A leucine at the very end of the target chain stands out at this site, a lone loop residue on an otherwise helical surface of hydrophobic and charged side chains. The target is chorismate mutase from Maribacter, possibly one domain of it, and the binder is a 65-residue minibinder. Every structure and binding outcome here is computed rather than measured.

Target: MQTEAVYSSDLTFNLEIWKRELKFHLSELDMFQKKLEEIAGREDNGQSSLDLENFQNRILIERDAIGKLLHRCRAKLGNLHSADHYKNIDGQVQYEKRPLYDDLKHYIKLHYDFKEDIMEFFLKWL

Starting binder: SYEERIREIAARLEEAPDNPELVEFLIDILDGELRHIPDPDDPRLRRLVAETRAIVAAIEARQAQ

Here is the predicted structure of the unmutated complex.
Amino acid sequence: MQTEAVYSSDLTFNLEIWKRELKFHLSELDMFQKKLEEIAGREDNGQSSLDLENFQNRILIERDAIGKLLHRCRAKLGNLHSADHYKNIDGQVQYEKRPLYDDLKHYIKLHYDFKEDIMEFFLKWL
Amino acid sequence: SYEERIREIAARLEEAPDNPELVEFLIDILDGELRHIPDPDDPRLRRLVAETRAIVAAIEARQAQ
Repeated sequence: MQTEAVYSSDLTFNLEIWKRELKFHLSELDMFQKKLEEIAGREDNGQSSLDLENFQNRILIERDAIGKLLHRCRAKLGNLHSADHYKNIDGQVQYEKRPLYDDLKHYIKLHYDFKEDIMEFFLKWL
Repeated sequence: SYEERIREIAARLEEAPDNPELVEFLIDILDGELRHIPDPDDPRLRRLVAETRAIVAAIEARQAQ
């Protein structure tokens, strides 16, 4: 496991950017859910009903993943704030960032894969 | 990148003028992307936002006819 010496202000900035991205994706999932419900309300096709259920389940999974990632980002920010109270000489801290950032990058790929899939569904059924 | 996503969505919007529900959905997605731009002071991104909003306005005008 590798650690890097980085400025705490850079880590804070990157974590705040990730929080903003995650919250934006939650708002997109809200919009997708509303559109799925609109289609479900008028649907009389068995094929679209199975796809609707699948997409709704994927949204639930993503919301849970985003919630957990947001919690981890907030916890890391809190730890950085506590370290700043001790006033590092150069503002640098030793920080292990790989597990959270790897998880964030994996989630982002899944989100955009999902977004492409659901866009194709809406092009077909809207 | 933000630019690529916005241009792709706008292109799909221009290709779907005869489906009001799809147009509404694409406009909603695009509005979200435009409001989420990470550097609103970047002149290049400001130009992209202005161009994209002009496309949306043209499409909304056609929908009102």

Each step is compared with the parent sequence, the best design up to that point.

## Step 1: Glu4Arg

Binder Glu4, in helix 1, has no steady target contact. With arginine there, predicted binding is stronger, and this becomes the parent sequence. Arg4 finds no steady partner either, although binder His36 gains a hydrogen bond to target Glu21. Nearby target glutamates may favor the positive charge.

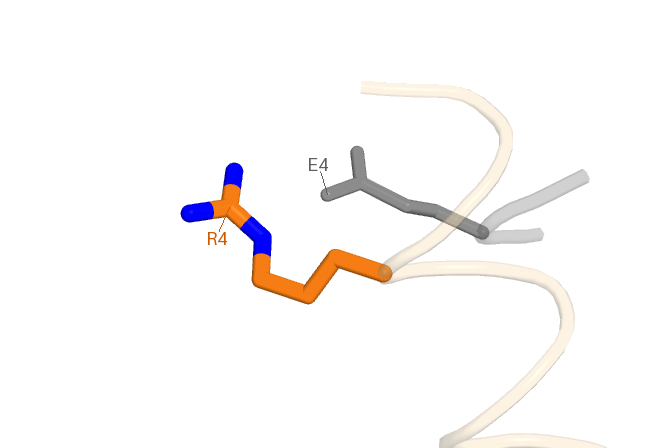
Glu4Arg, with no target residue close enough to draw; close-ups show old side chains in gray, new ones in orange and target residues in blue. The close-ups each come from a single predicted structure, whose polar contacts are dashed; a bond that most other predictions lack is treated as absent in the text.

## Step 2: Glu21Asp and Phe25Ile

In binder helix 2, Glu21 forms a salt bridge with target Arg42, lies near Glu38 and rests on Leu126. Binder Phe25 contacts target Met31, Phe32, Lys35, Phe122 and Leu126. The pair is predicted to bind worse and is dropped. Asp21 keeps the bridge, but Ile25 reaches only Lys35 and Phe122. Reduced hydrophobic coverage is a plausible cause.

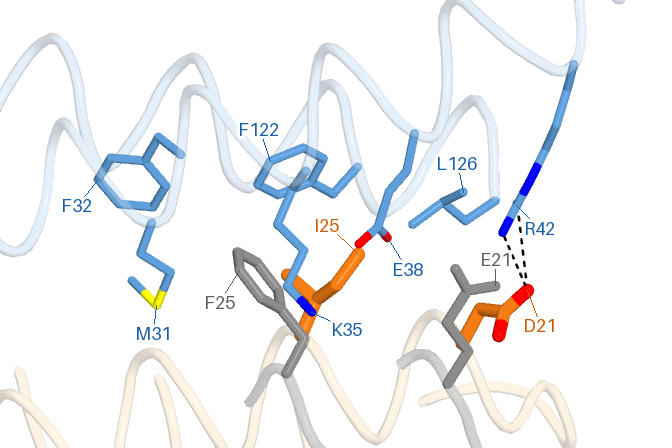
Glu21Asp and Phe25Ile with target Met31, Phe32, Lys35, Arg42, Phe122 and Leu126.

## Step 3: Ile29Gln

Binder Ile29, in helix 2, sits against target Met31, Phe32 and Met119. Predicted affinity falls sharply with glutamine, so isoleucine stays. Gln29 retains only Phe32, and its polar amide probably suits these greasy surroundings poorly.

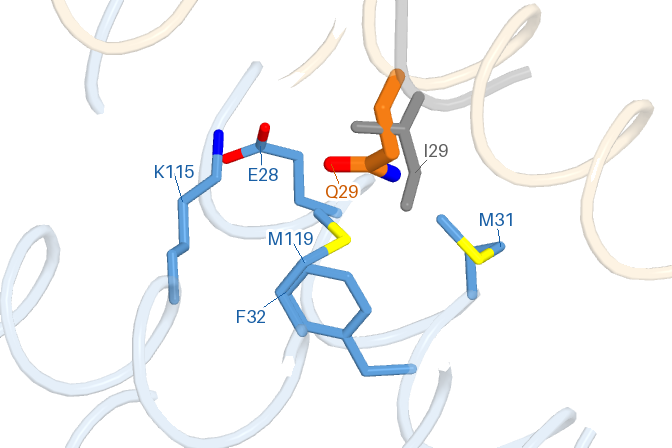
Ile29Gln with target Met31, Phe32 and Met119.

## Step 4: Leu22Val and Phe25Leu

Binder Leu22 leans on target Leu123 and Leu126, a helical turn from Phe25 and its hydrophobic patch. The variant scores level with the parent sequence and is not adopted. Val22 only grazes its partners, while Leu25 holds Phe122 and Leu126. A new salt bridge from binder Glu24 to target Lys35 may offset the thinner packing.

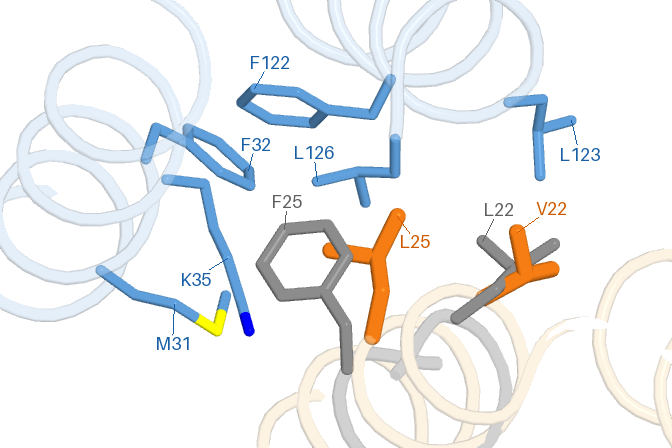
Leu22Val and Phe25Leu with target Met31, Phe32, Lys35, Phe122, Leu123 and Leu126.

## Step 5: Arg47Gln

Binder Arg47, in helix 3, has no lasting contact with the target. Predicted binding is weaker with glutamine, and the change is discarded. Gln47 has no partner either. Binder His36 loses its hydrogen bond to target Glu21, but the contacts do not show why.

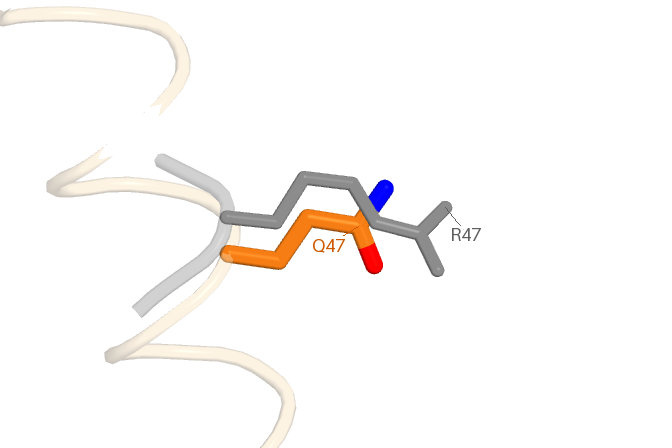
Arg47Gln, with no target residue near enough to draw.

## Step 6: Ala16His and Gly32Arg

Binder Ala16 is a loop residue without a steady partner, and Gly32, in helix 2, just brushes target Phe24. The pair is predicted to bind far better and becomes the parent sequence. His16 grazes target Leu123, Arg32 lies across Phe24 and Met31, and binder His36 gains a hydrogen bond to target Arg20. Arginine's long stem plausibly covers surface that glycine leaves bare, though neither change is tested alone.

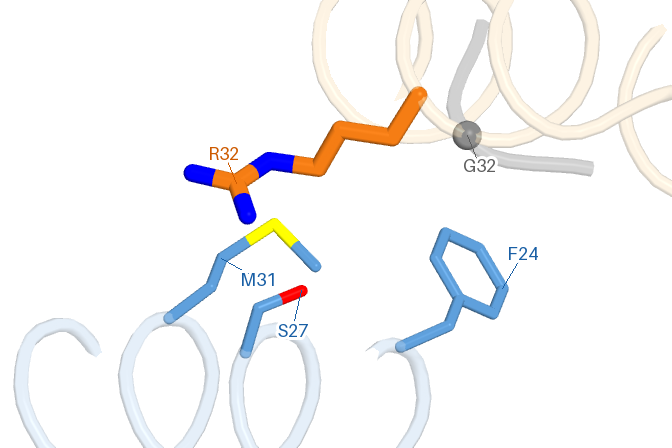
Gly32Arg with target Phe24, Ser27 and Met31.

## Step 7: His36Tyr

Binder His36, in helix 2, nestles against target Arg20, Glu21 and Phe24, hydrogen bonding to Arg20 and Glu21. The tyrosine variant scores far below the parent sequence and is rejected. No reliable bound arrangement emerges. The longer phenol may be unable to reproduce the imidazole's hydrogen bonds.

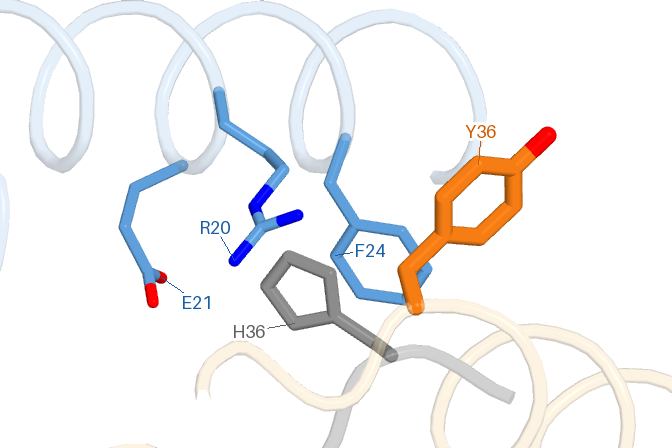
His36Tyr with target Arg20, Glu21 and Phe24.

## Step 8: Pro38Ser

Binder Pro38, in a loop, lightly touches target Arg20. With serine, predicted affinity falls steeply, so proline is retained. Ser38 has no steady contact, and the binder shifts, its Arg5 leaving target Tyr112 for Glu116 and Met119. Proline may help hold the loop's shape, although this step cannot show that it is required.

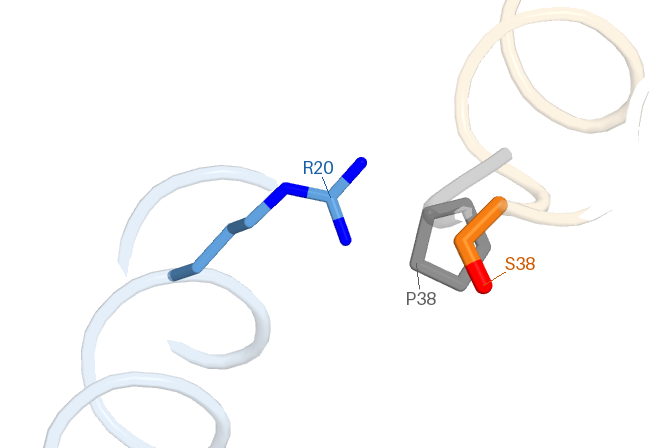
Pro38Ser with target Arg20.

## Step 9: Arg5Trp

Binder Arg5, in helix 1, rests on and hydrogen bonds to target Tyr112, close to the like charge of Lys115. Tryptophan is predicted to bind better and joins the parent sequence. Trp5 contacts Tyr112, Lys115 and Met119, and binder Ile9 also reaches Met119. The indole probably buries more nonpolar surface while removing a charge repulsion.

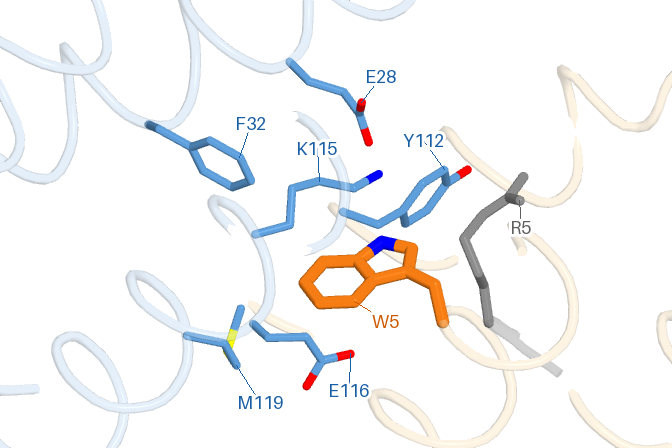
Arg5Trp with target Tyr112, Lys115 and Met119.

## Step 10: Arg12Glu and Glu21Leu

Binder Arg12, in helix 1, pairs with target Glu120 and lies on Leu123, while binder Glu21 pairs with target Arg42. Predicted binding is much weaker, and both changes are dropped. The complex cannot be modelled with confidence. Both salt bridges become impossible, and Glu12 would face another acid, but the effects cannot be separated.

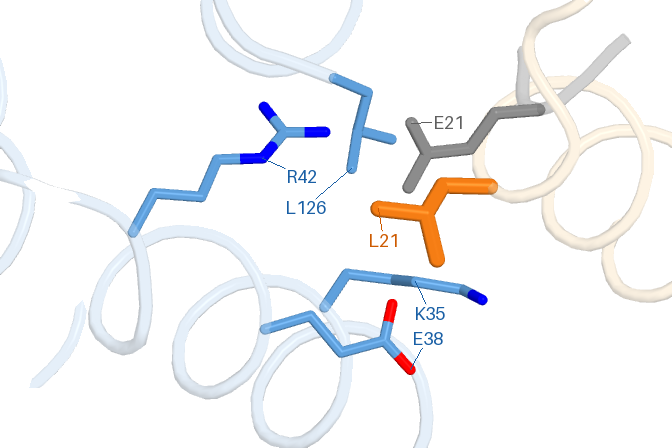
Glu21Leu with target Lys35, Glu38, Arg42 and Leu126.

## Step 11: Glu8Gln

Binder Glu8, in helix 1, sits near the like charges of target Glu116 and Glu120. Predicted affinity holds about steady, and the parent sequence stands. Gln8 merely skims Glu116. The apparent repulsion seems to cost little, perhaps because water screens it.

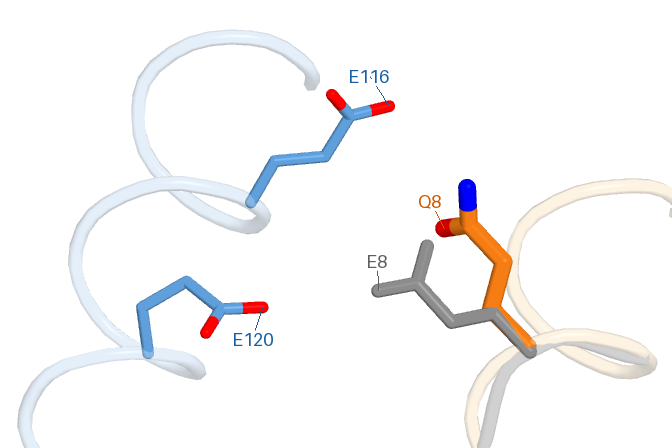
Glu8Gln with target Glu116 and Glu120.

## Step 12: Ser1Tyr and Ile37Val

Binder Ser1, at the N-terminus, brushes target Tyr112, and the binder's loop residue Ile37 brushes target Arg20. The pair is predicted to bind much worse and is set aside. Tyr1 gains target Ile108, Lys109 and Tyr112, and Val37 still grazes Arg20. However, binder Ile9 loses target Met119 and binder His36 loses a backbone hydrogen bond to Arg20. Either change might unsettle the wider fit.

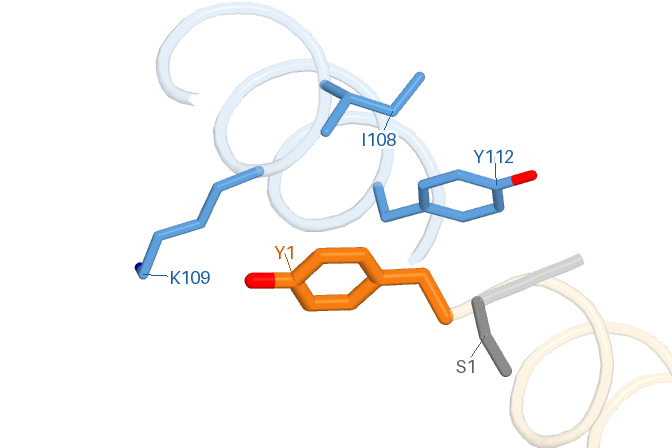
Ser1Tyr with target Ile108, Lys109 and Tyr112.

## Step 13: Glu21Asn and Pro38Arg

Binder Glu21 bridges to target Arg42 near Glu38, and binder Pro38 skims target Arg20. Predicted binding is essentially unchanged, so neither change is kept. Asn21 only grazes target Leu126, while Arg38 meets Ile17 despite the nearby positive charge of Arg20. The bridge and the proline both appear replaceable in this combination, possibly because the new packing compensates.

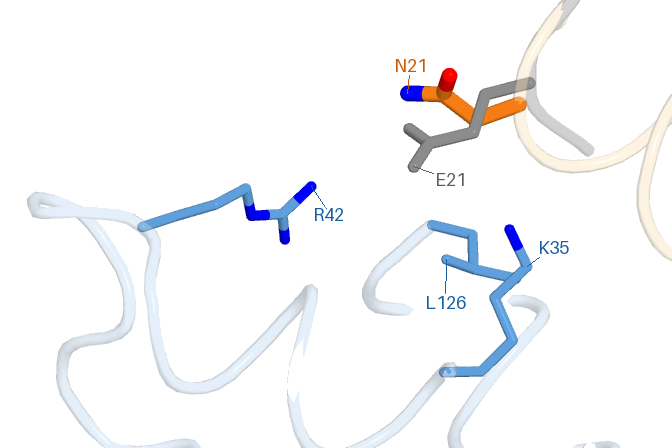
Glu21Asn with target Lys35, Arg42 and Leu126.

## Step 14: Arg32Tyr and Glu33Phe

Binder Arg32 covers target Phe24 and Met31 and hydrogen bonds to the backbone of Ser27. Binder Glu33 touches target Phe24 and pairs with Lys115, near Glu28. The variant scores far below the parent sequence and is discarded. Tyr32 engages target Ser27, Glu28 and Met31, and Phe33 meets Met31 and Met119. The binder moves, losing its Trp5 contact with Tyr112 and its Arg12 bridge to Glu120, which suggests the rings do not fit the earlier arrangement.

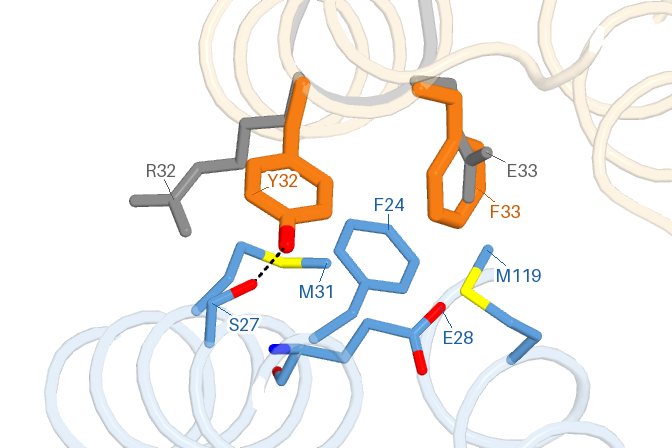
Arg32Tyr and Glu33Phe, with the old binder laid onto the new pose, beside target Phe24, Ser27, Glu28, Met31 and Met119.

## Step 15: Leu22Met

Binder Leu22 lies against target Leu123 and Leu126. Predicted affinity falls with methionine, so leucine remains. Met22 keeps both partners, leaving no clear local explanation, although binder His36 loses some of its hold on target Arg20 and Glu21.

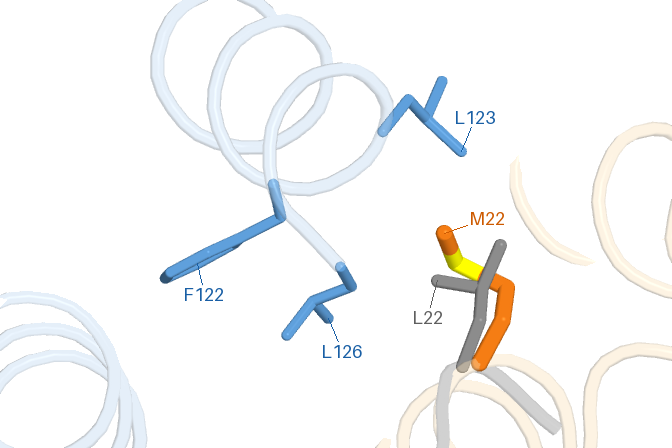
Leu22Met with target Phe122, Leu123 and Leu126.

## Step 16: Ser1Ala and Glu8Asp

Binder Ser1 lightly contacts target Tyr112, and binder Glu8 lies near target Glu116 and Glu120. The pair scores on a par with the parent sequence, which stays. Ala1 settles against Tyr112, and Asp8 has no steady partner. Position 8 again looks tolerant.

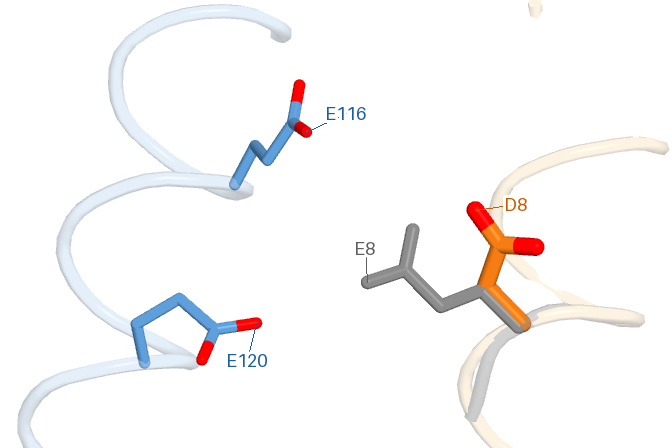
Glu8Asp with target Glu116 and Glu120.

## Step 17: Arg32Ala and His36Tyr

Binder Arg32 spans target Phe24, Ser27 and Met31, while binder His36 contacts target Arg20, Glu21 and Phe24. Predicted binding is far weaker, and the pair is rejected. Ala32 only brushes Phe24. Tyr36 reaches histidine's partners but makes none of its hydrogen bonds. Since tyrosine alone also fares badly, the alanine's share is unknown.

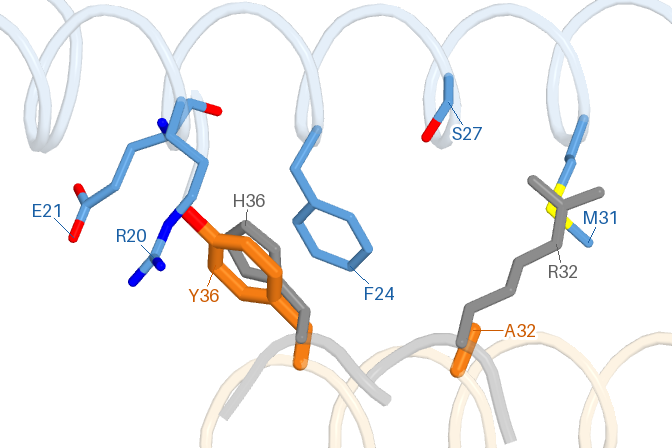
Arg32Ala and His36Tyr with target Arg20, Glu21, Phe24, Ser27 and Met31.

## Step 18: Ser1Thr and Phe25Tyr

Binder Ser1 grazes target Tyr112, and binder Phe25 occupies the patch around target Phe32 and Phe122. Predicted affinity falls a long way, and the parent sequence is unchanged. The model gives no dependable placement. Burying tyrosine's hydroxyl among nonpolar groups could be costly, but a contribution from Thr1 cannot be excluded.

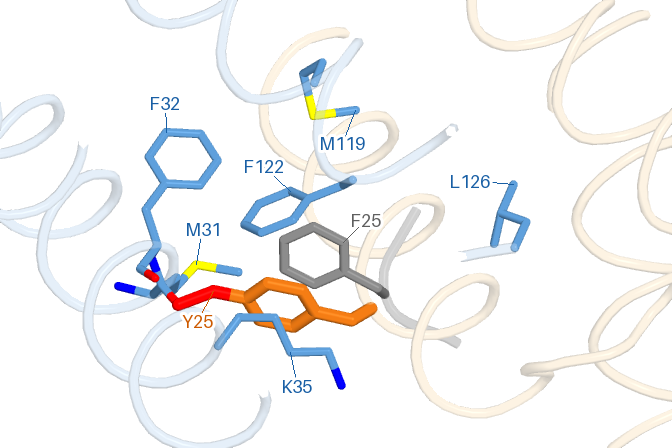
Phe25Tyr with target Met31, Phe32, Lys35, Met119, Phe122 and Leu126.

## Step 19: Arg35Asp

Binder Arg35, in helix 2, makes only glancing contact with target Arg20. Aspartate is predicted to bind far worse and is not kept. Asp35 has no steady partner, and the binder shifts, pulling Trp5 off target Tyr112 and Lys115. Local contacts do not explain this, though aspartate's poor helix propensity may contribute.

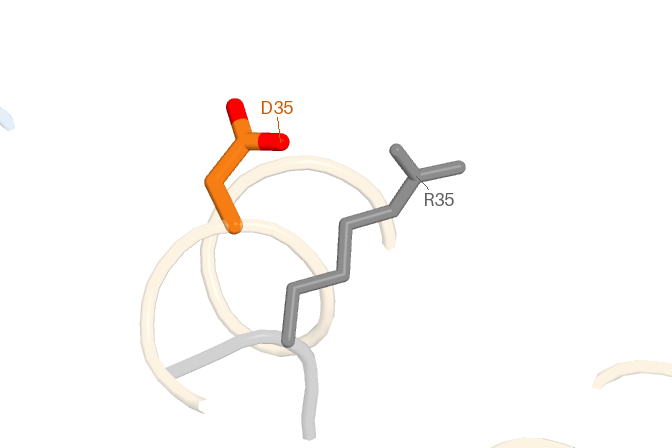
Arg35Asp, with no target residue close enough to show.

## What this target wants

The best design is the parent sequence from step 9, carrying Glu4Arg, Arg5Trp, Ala16His and Gly32Arg. It is predicted to bind far better than the start, with a confidently modelled interface in which binder Arg4 pairs with target Glu116.

Final binder: SYERWIREIAARLEEHPDNPELVEFLIDILDRELRHIPDPDDPRLRRLVAETRAIVAAIEARQAQ

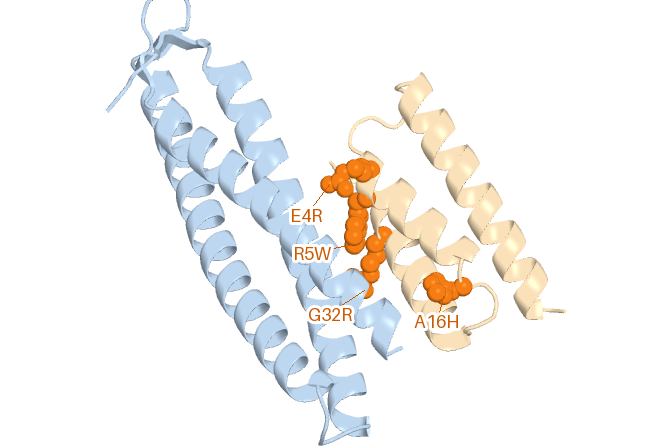
The final complex, with the target pale blue, the binder pale orange and side chains that differ from the start as orange spheres.

The predictions favor a hydrophobic center, with binder Leu22, Phe25 and Ile29 covering target Met31, Phe32, Phe122, Leu123 and Leu126. Valine at 22 with leucine at 25 is tolerated, but methionine at 22 and glutamine at 29 are disfavored.

On one flank, they favor a large aromatic at binder position 5 against target Tyr112, Lys115 and Met119, with arginine at 4 and the Arg12 bridge to target Glu120 in place. Toward target Arg20, Glu21 and Phe24, they favor a hydrogen-bonding histidine at 36 and a long, flexible arginine at 32, though the latter's benefit is never isolated. Binder position 8 tolerates several polar side chains.

The predictions argue against tyrosine at 36, paired aromatics at 32 and 33, and removing the salt bridges at 12 and 21 together. They also disfavor Arg35Asp, Pro38Ser and Arg47Gln, so even binder positions with little or no target contact deserve care.